Interviewer: The target is a bacterial DUF2442 domain-containing protein: MSSRKSTPRTSSSAGTNTFTAEPRAAGIDFTDDTLILRLADGRRLLVPLDWLPRLKNASASDRSRYELIDGGEEIRWPTLDEDLSVPGLLGLPD

The starting antibody Fv, numbered sequentially along each chain, is: VH: QVQLVQSGAEVKKPGSSVKVSCKASGGSFNFLDLNLSWVRQAPGQGLEWMGGIIPIIDTTNYAQKFQGRVTITADESTSTAYMELSSLRSEDTAVYYCARTTVFGSLDVWGQGTTVTVSS VL: DIQMTQSPSSVSTSVGDRVTITCRASQDIDRLVAWYQQKPGKAPKLLIYDADSLESGVPSRFSGSGSGTDFTLTISTLQPEDFATYYCQQGEKRPWTFGGGTKVDIK

In silico complex, binder last:
């Protein structure tokens, strides 16, 4: 079984898993109550806007003006002063 | 670049139905990420939104004027959307467009249009 | 439904002129206005979205402004290829609705 050469960023408990890249956003979209996150690896994540109060309470124009930062590891809304970590949305360490 | 290619012109009788296709192609894309709208334009007249589809959550929205007569569907396996308009009348004579809908509610990529003529 | 009142319905003008087209929404639509150019027999082409954002590949002589209910499309120095019909469209509340169009013709 895989020896542990630790990469420092992985600290799984009993078993050993090694991931070499962070998940990245390729884009987002919205419905009335949901943020649709498109990941570069083909996954799609639906995030309730109730979890994201600044986005939920923003105008549709401001909510749609986003930037992908660090190759899509973060999503930034300059007009709302809001940043989201893509690994954080997936429940992963960032 | 995503391109939208529509089916060819149709001549229909009043009371029949028409189904227009809109095939997405070009570049690298996932069809479920393409939000699409259908817009028509009667001869010499302006633009009229009929409805749209958000394929990832399988949701359609229709303008009230067309509710009950229009059905918008999508087939991921062929990357094709469809608009079916039933109970056709002469007033439905128009060019029908499909277009990609952005997060701003704008329509940034358009199909070439499909002329539907309804006459006796 | 949100009505979009576009004016003028037509304008006769010359190459090099400044052209201004306005739209008024029947209720507040924030900045969610798009402007389209359409030539005969062709699909509309997006010029401006979100009131003042220029679509990629669109010449900088086109600009948009406004928020709330009053919006403007400006062509700073009209070129021969700009003779067309122009439409505004609100994207705030379904059904999306369009203005009646402005035909820009050669004088």
């Amino acid at each position: 079984m895989s020896s542990r050469k630790s990469t420092p960023r992985t600290s799984s408990s009993a078993g050993t898993n090694t991931f070499t890249a962070e998940p990245r956003a390729a884009g987002i979209d919205f419905t009335d109550d949901t943020l649709i996150l498109r990941l570069a690896d083909g996954r799609r994540l639906l995030v309730p806007l109730d979890w994201l109060p600044r986005l939920k309470n923003a105008s549709a124009s401001d909510r749609s003006r986003y930037e992908l930062i660090d190759g899509g590891e973060e999503i930034r809304w300059p007009t709302l002063d809001e940043d989201l970590s893509v690994p954080g949305l997936l429940g992963l360490p960032d | 670049q995503v391109q939208l290619v529509q089916s060819g012109a149709e001549v229909k009788k009043p009371g029949s139905s028409v189904k227009v296709s809109c095939k997405a192609s070009g570049g690298s894309f996932n069809f479920l990420d393409l939000n699409l709208s259908w817009v028509r334009q009667a001869p010499g007249q302006g633009l009229e939104w009929m409805g749209g589809i958000i394929p990832i959550i399988d949701t359609t929205n229709y303008a009230q004027k067309f509710q009950g007569r229009v059905t918008i569907t999508a087939d991921e396996s062929t990357s094709t959307a469809y608009m079916e308009l039933s109970s056709l009348r002469s007033e439905d004579t128009a060019v029908y467009y499909c277009a990609r809908t952005t997060v701003f509610g704008s329509l940034d990529v358009w199909g070439q249009g499909t002329t539907v003529t309804v006459s006796s | 439904d949100i009505q979009m009142t576009q004016s003028p319905s037509s304008v006769s003008t010359s190459v090099g002129d400044r052209v201004t087209i306005t739209c008024r929404a029947s209720q507040d639509i924030d900045r969610l206005v798009a402007w389209y150019q359409q030539k005969p027999g062709k699909a509309p082409k997006l010029l401006i979205y979100d009131a003042d954002s220029l679509e990629s590949g669109v010449p900088s002589r086109f600009s948009g402004s406004g928020s709330g209910t009053d919006f403007t499309l400006t062509i700073s120095t009209l070129q021969p290829e700009d003779f067309a019909t122009y439409y505004c469209q609100q994207g705030e509340k379904r059904p999306w609705t369009f203005g009646g169009g402005t035909k820009v013709d050669i004088k």

How does it sit?

Designer: All structures and outcomes here are computed predictions, with no binding measured. The heavy chain covers target strands carrying D29, T31, I36, R38 and R44. Its CDR-H3 loop and the light chain meet the target's short helix and flanking residues, from S59 to R65.

Interviewer: What does light-chain D30H do?

Designer: This CDR-L1 aspartate hydrogen-bonds to target S59. With histidine, predicted affinity is about unchanged, so the start remains the reference, our best design so far. The ring rests against target S61, perhaps offsetting the lost bond and some lost contacts from heavy-chain F104 and light-chain D50.

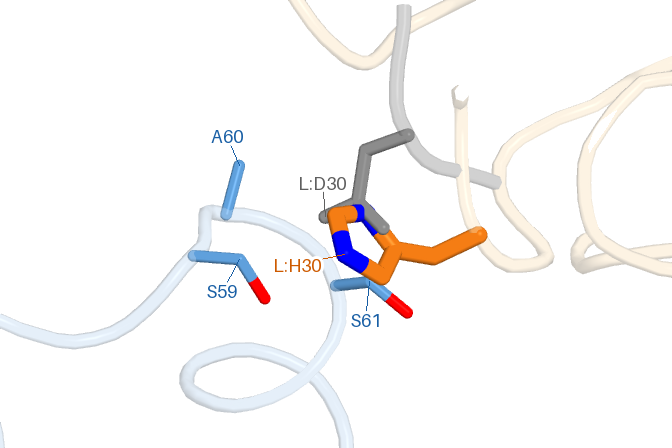
Light-chain D30H near target S59, A60 and S61, with the old side chain gray, the new one orange and the target blue. Throughout, dashed lines are the polar contacts of just the one model drawn; the text counts only contacts that most of the models share.

Interviewer: What about heavy-chain D33Q+F104L with light-chain R94K?

Designer: D33 forms salt bridges with target R38 and R44, F104 lies against target S64 and R65, and R94 grazes target D32. The mutant is predicted to bind far worse, and its placement is uncertain. Losing the negative charge beside the arginines may contribute, but the edits cannot be separated.

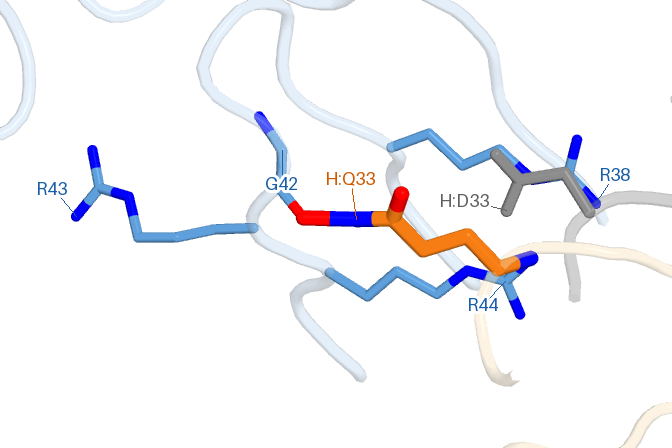
Heavy-chain D33Q near target R38 and R44.

Interviewer: And light-chain D50Y?

Designer: D50, in CDR-L2, hydrogen-bonds to target S61 and forms a salt bridge with target R65. The predicted effect is strongly negative. No reliable binding mode emerges, probably because a bulky, neutral ring cannot replace a compact charged partner for arginine.

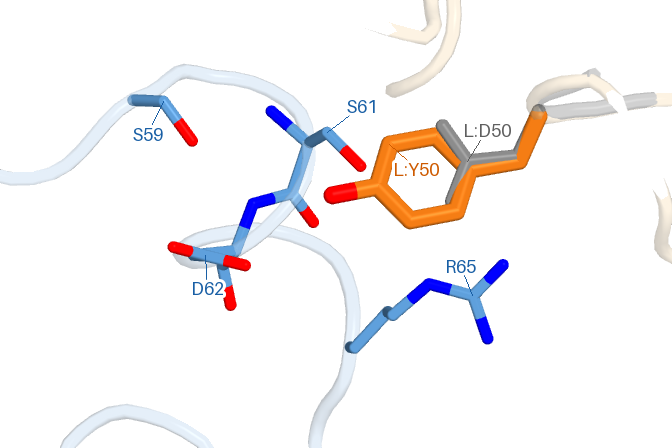
Light-chain D50Y near target S61 and R65.

Interviewer: How does heavy-chain N35S+I56L with light-chain R31N fare?

Designer: N35 hydrogen-bonds to target D29, and I56 touches target I36 and R44. R31 bonds to target S61 but sits near the like-charged target R65. Predicted affinity decreases sharply. The complex is too uncertain to show which edit is responsible.

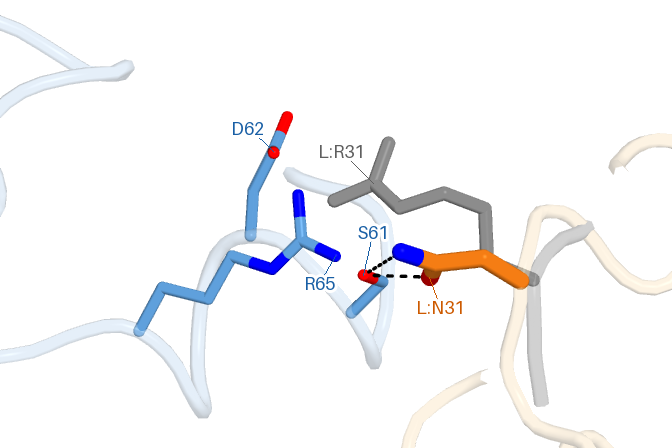
Light-chain R31N near target S61, D62 and R65.

Interviewer: What happens with heavy-chain F104Y?

Designer: This adds a hydroxyl to the CDR-H3 ring lying against target S64 and R65. It is expected to reduce affinity. The hydroxyl may lack room or a partner, though there is no dependable structure to check.

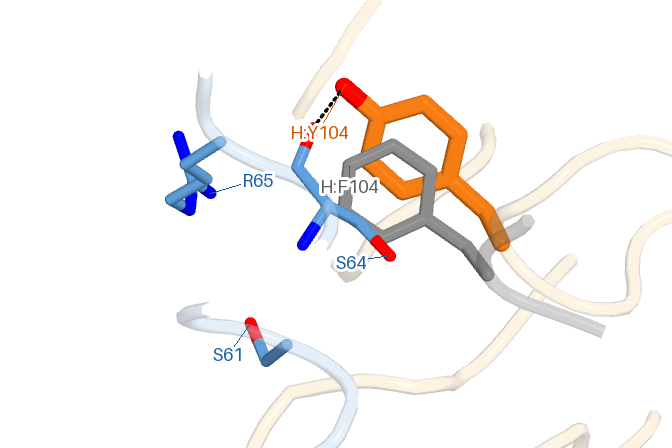
Heavy-chain F104Y near target S61, S64 and R65.

Interviewer: And heavy-chain D33T alone?

Designer: That replaces the CDR-H1 aspartate paired with target R38 and R44. It is predicted to be very damaging, leaving no settled arrangement. Threonine and the earlier glutamine are both polar but neutral, which suggests that the charge matters here.

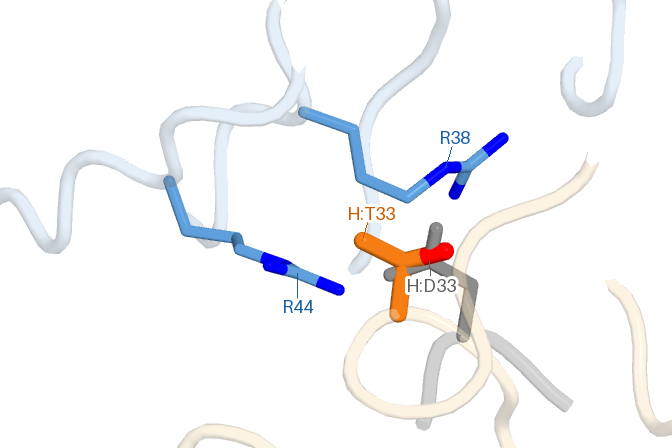
Heavy-chain D33T near target R38 and R44.

Interviewer: What about light-chain D30G?

Designer: It removes the side chain bonded to target S59. The mutant is predicted to bind better and becomes the reference. Glycine only brushes target S61, but light-chain R31 gains a backbone hydrogen bond to that serine, and light-chain E92 bonds to the backbone of target A60. Heavy-chain D33 and V103 lose some contact. A more flexible loop may let the light chain settle differently.

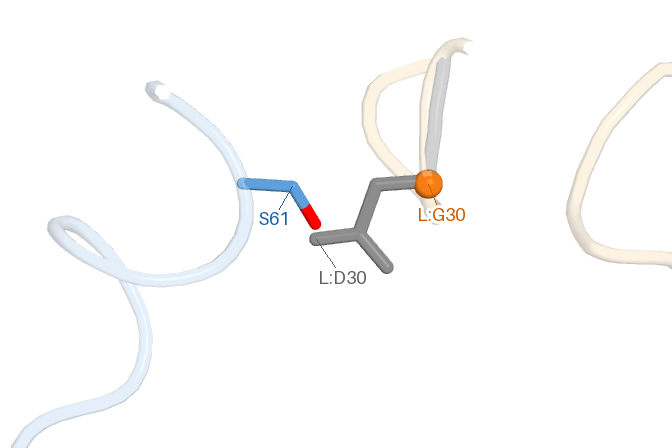
Light-chain D30G near target S61.

Interviewer: How does light-chain R94S fare?

Designer: In this reference, R94 of CDR-L3 forms a salt bridge with target D32. Serine is expected to reduce affinity greatly, and the docking becomes unreliable. It likely lacks both the reach and the charge to hold that aspartate.

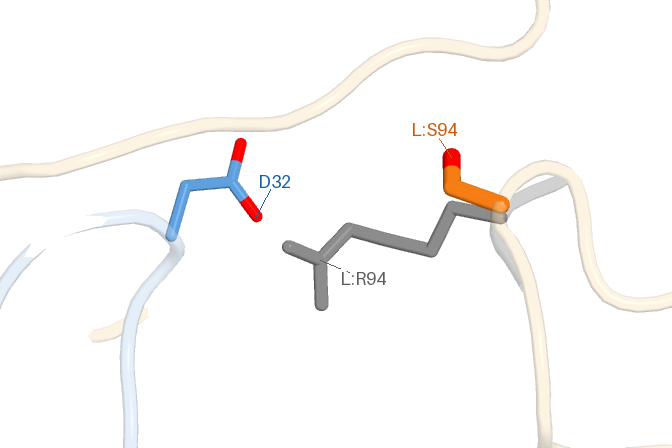
Light-chain R94S near target D32.

Interviewer: And light-chain L32F?

Designer: L32 nestles against target A60 and S61. Here the predicted effect is heavily negative, with no trustworthy placement. A rigid, larger ring may not fit so close to the helix.

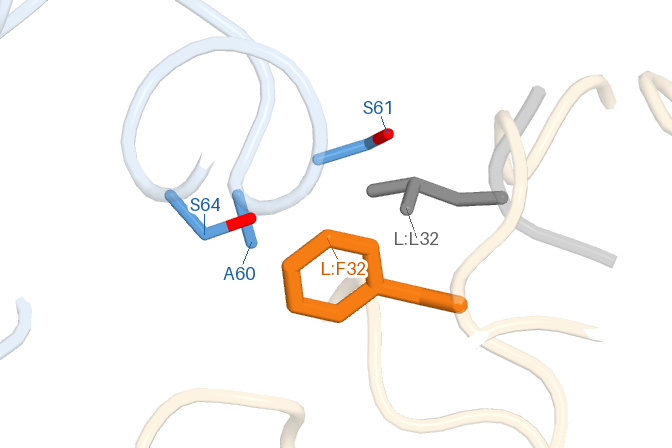
Light-chain L32F near target A60, S61 and S64.

Interviewer: What does heavy-chain N35H do?

Designer: N35 now makes only light contact with target D29. Predicted affinity decreases with histidine. Its contact is just as faint, so the contacts do not explain the drop.

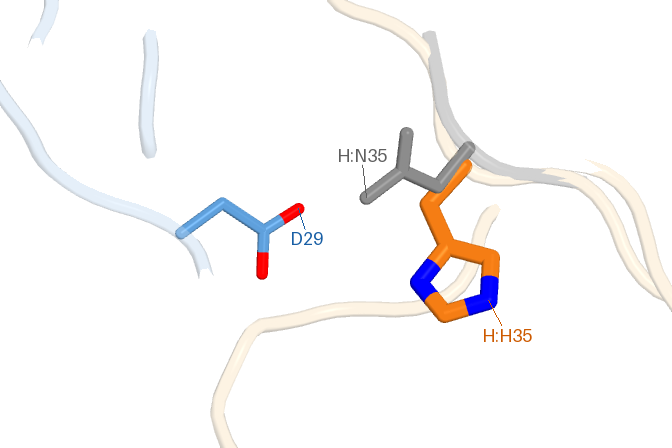
Heavy-chain N35H near target D29.

Interviewer: What about heavy-chain F104W with light-chain R31G+L32M?

Designer: F104 rests on target S64, R31 contacts target S61 and R65, and L32 meets target A60 and S61. The mutant is predicted to bind worse. Tryptophan only skims S64, while glycine keeps the backbone bond to S61 and methionine keeps leucine's contacts. Heavy-chain D33 regains packing on target R38, but light-chain E92 leaves A60. Looser packing may be the cost, though no edit is isolated.

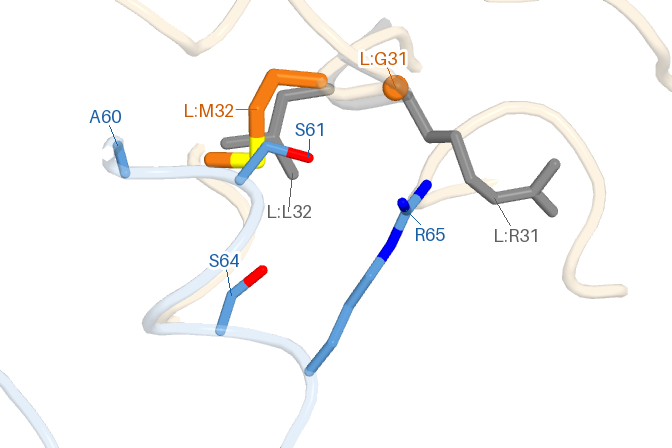
Light-chain R31G+L32M near target A60, S61, S64 and R65.

Interviewer: And heavy-chain N35W?

Designer: This puts a large ring where asparagine grazes target D29. The edit is predicted to be damaging, although tryptophan presses against target D29, F30 and I36. Together with histidine, it suggests that the position has little tolerance for bulk, even when that adds contact.

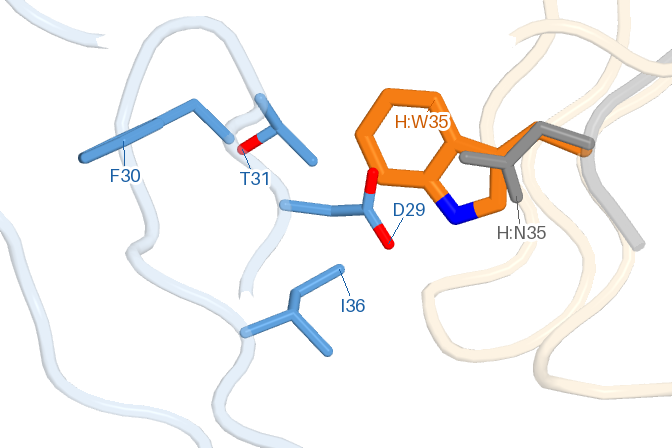
Heavy-chain N35W near target D29, F30 and I36.

Interviewer: How does heavy-chain I57V+V103N with light-chain G30D fare?

Designer: I57 lies against target T31 and L46. V103 sits loosely by target I28, D29, F30 and S64, and G30 brushes target S61. Predicted affinity increases, and the whole combination enters the reference.

N103 hydrogen-bonds to target D29 and the backbone of I28 and F30, while its own backbone bonds to S64. V57 keeps the L46 contact. The restored D30 regains S59, and the light-chain bonds gained with glycine disappear. Asparagine's amide can both donate and accept hydrogen bonds, so it plausibly suits this strand better than valine, but the credit belongs to the combination.

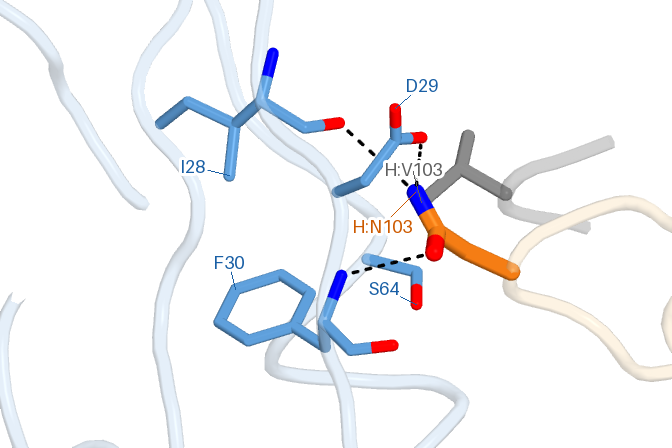
Heavy-chain V103N near target I28, D29, F30 and S64.

Interviewer: What happens with heavy-chain I54F?

Designer: I54, in CDR-H2, rests on target T31. The predicted effect is negative. Phenylalanine finds no stable contact, and although nearby residues gain some, heavy-chain D33 loses its salt bridge to target R44 and light-chain R94 loses its bridge to target D32. Heavy-chain N103 also loses its bond to target I28. The larger ring seems to shift the interface.

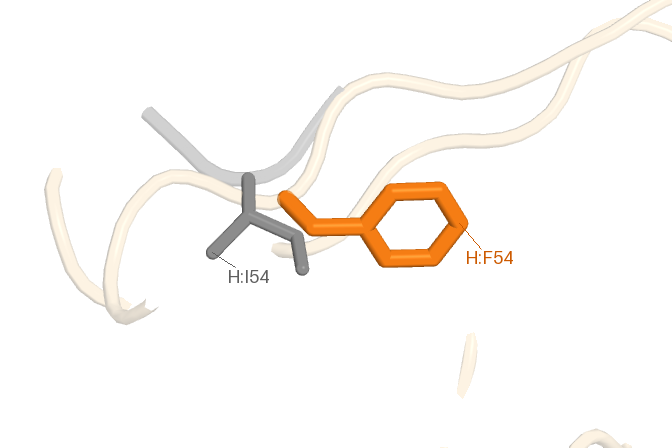
Heavy-chain I54F, with no target residue close enough to be drawn.

Interviewer: And heavy-chain G105H?

Designer: This CDR-H3 glycine has no consistent contact with the target. Histidine is expected to enhance affinity, so this mutant becomes the reference. It only grazes target A60, which hardly explains the gain. It might steady the loop, since glycine is unusually flexible.

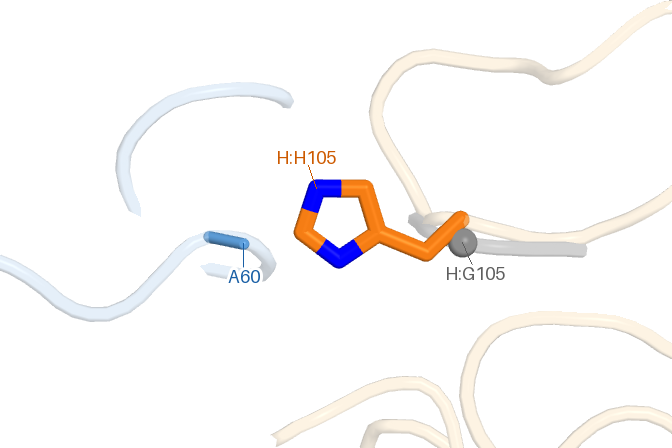
Heavy-chain G105H near target A60.

Interviewer: What about heavy-chain I54V?

Designer: It shortens the side chain resting on target T31. The edit is predicted to be tolerated, with no clear change, so the reference keeps isoleucine. Valine lightly touches target T31 and I36. This position apparently accepts a smaller branched residue more readily than a ring.

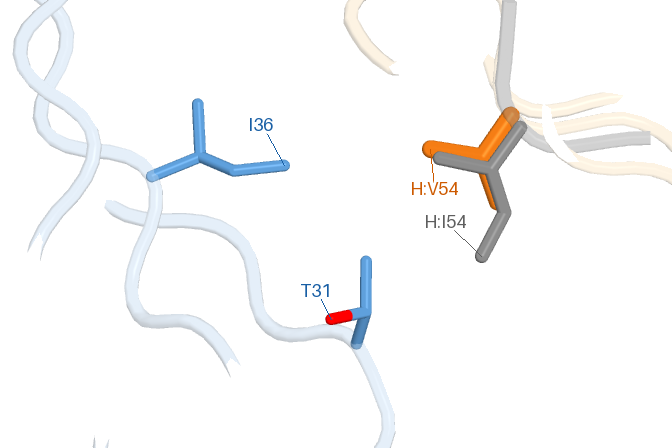
Heavy-chain I54V near target T31 and I36.

Interviewer: And heavy-chain N30P with light-chain D30W+D52P?

Designer: N30 is in slight contact with target R44, D30 bonds to target S59, and D52 now just reaches target R65. The mutant is predicted to bind much worse, with no convincing complex. The prolines could distort their loops, or tryptophan could crowd the helix, but the cause is unresolved.

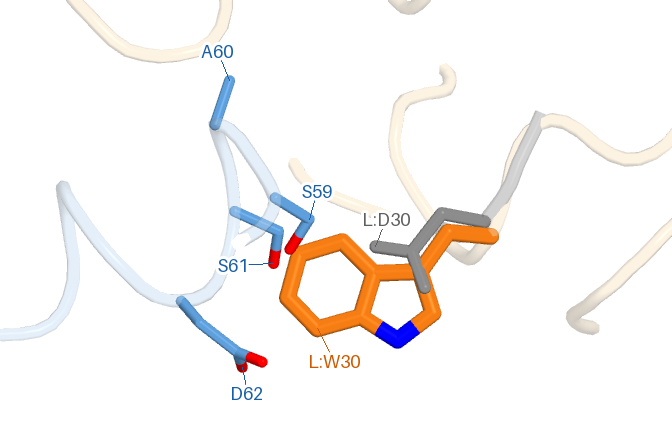
Light-chain D30W near target S59, A60, S61 and D62.

Interviewer: Which design is best overall?

Designer: The one carrying heavy-chain I57V+V103N+G105H, with the light chain back at its starting sequence. It is predicted to bind far better than the start, with a confidently modelled interface. Its sequence is: VH: QVQLVQSGAEVKKPGSSVKVSCKASGGSFNFLDLNLSWVRQAPGQGLEWMGGIIPIVDTTNYAQKFQGRVTITADESTSTAYMELSSLRSEDTAVYYCARTTNFHSLDVWGQGTTVTVSS VL: DIQMTQSPSSVSTSVGDRVTITCRASQDIDRLVAWYQQKPGKAPKLLIYDADSLESGVPSRFSGSGSGTDFTLTISTLQPEDFATYYCQQGEKRPWTFGGGTKVDIK

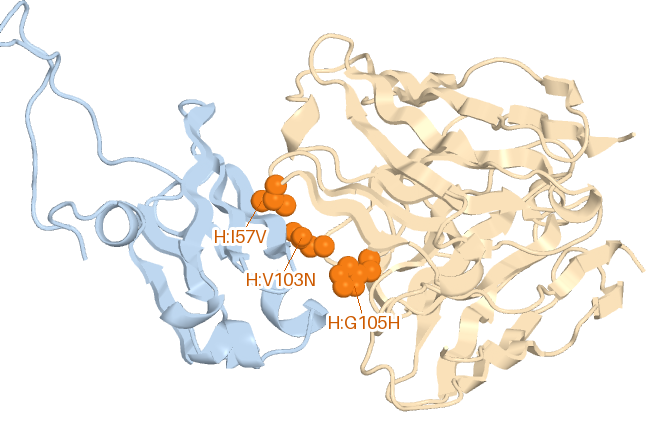
The final complex, with the target pale blue, the binder pale orange and the side chains that differ from the start as orange spheres.

Interviewer: So what does this target want from a binder?

Designer: The predictions favor complementary charges: heavy-chain D33 by target R38 and R44, light-chain D50 by target R65, and light-chain R94 by target D32. In CDR-H3, they favor a design with N103 bonding to the target strand from I28 to F30, F104 against the helix, and histidine over glycine at 105.

Modest aliphatic side chains supply the packing: heavy-chain I54, I56 and V57 over target T31, I36 and L46, and light-chain L32 against target A60 and S61. Light-chain position 30 is more permissive, accepting aspartate, histidine or glycine.

The predictions argue against neutralizing those charged anchors, adding a hydroxyl to heavy-chain F104, or placing rings at heavy-chain 35 and 54 or light-chain 32 and 50.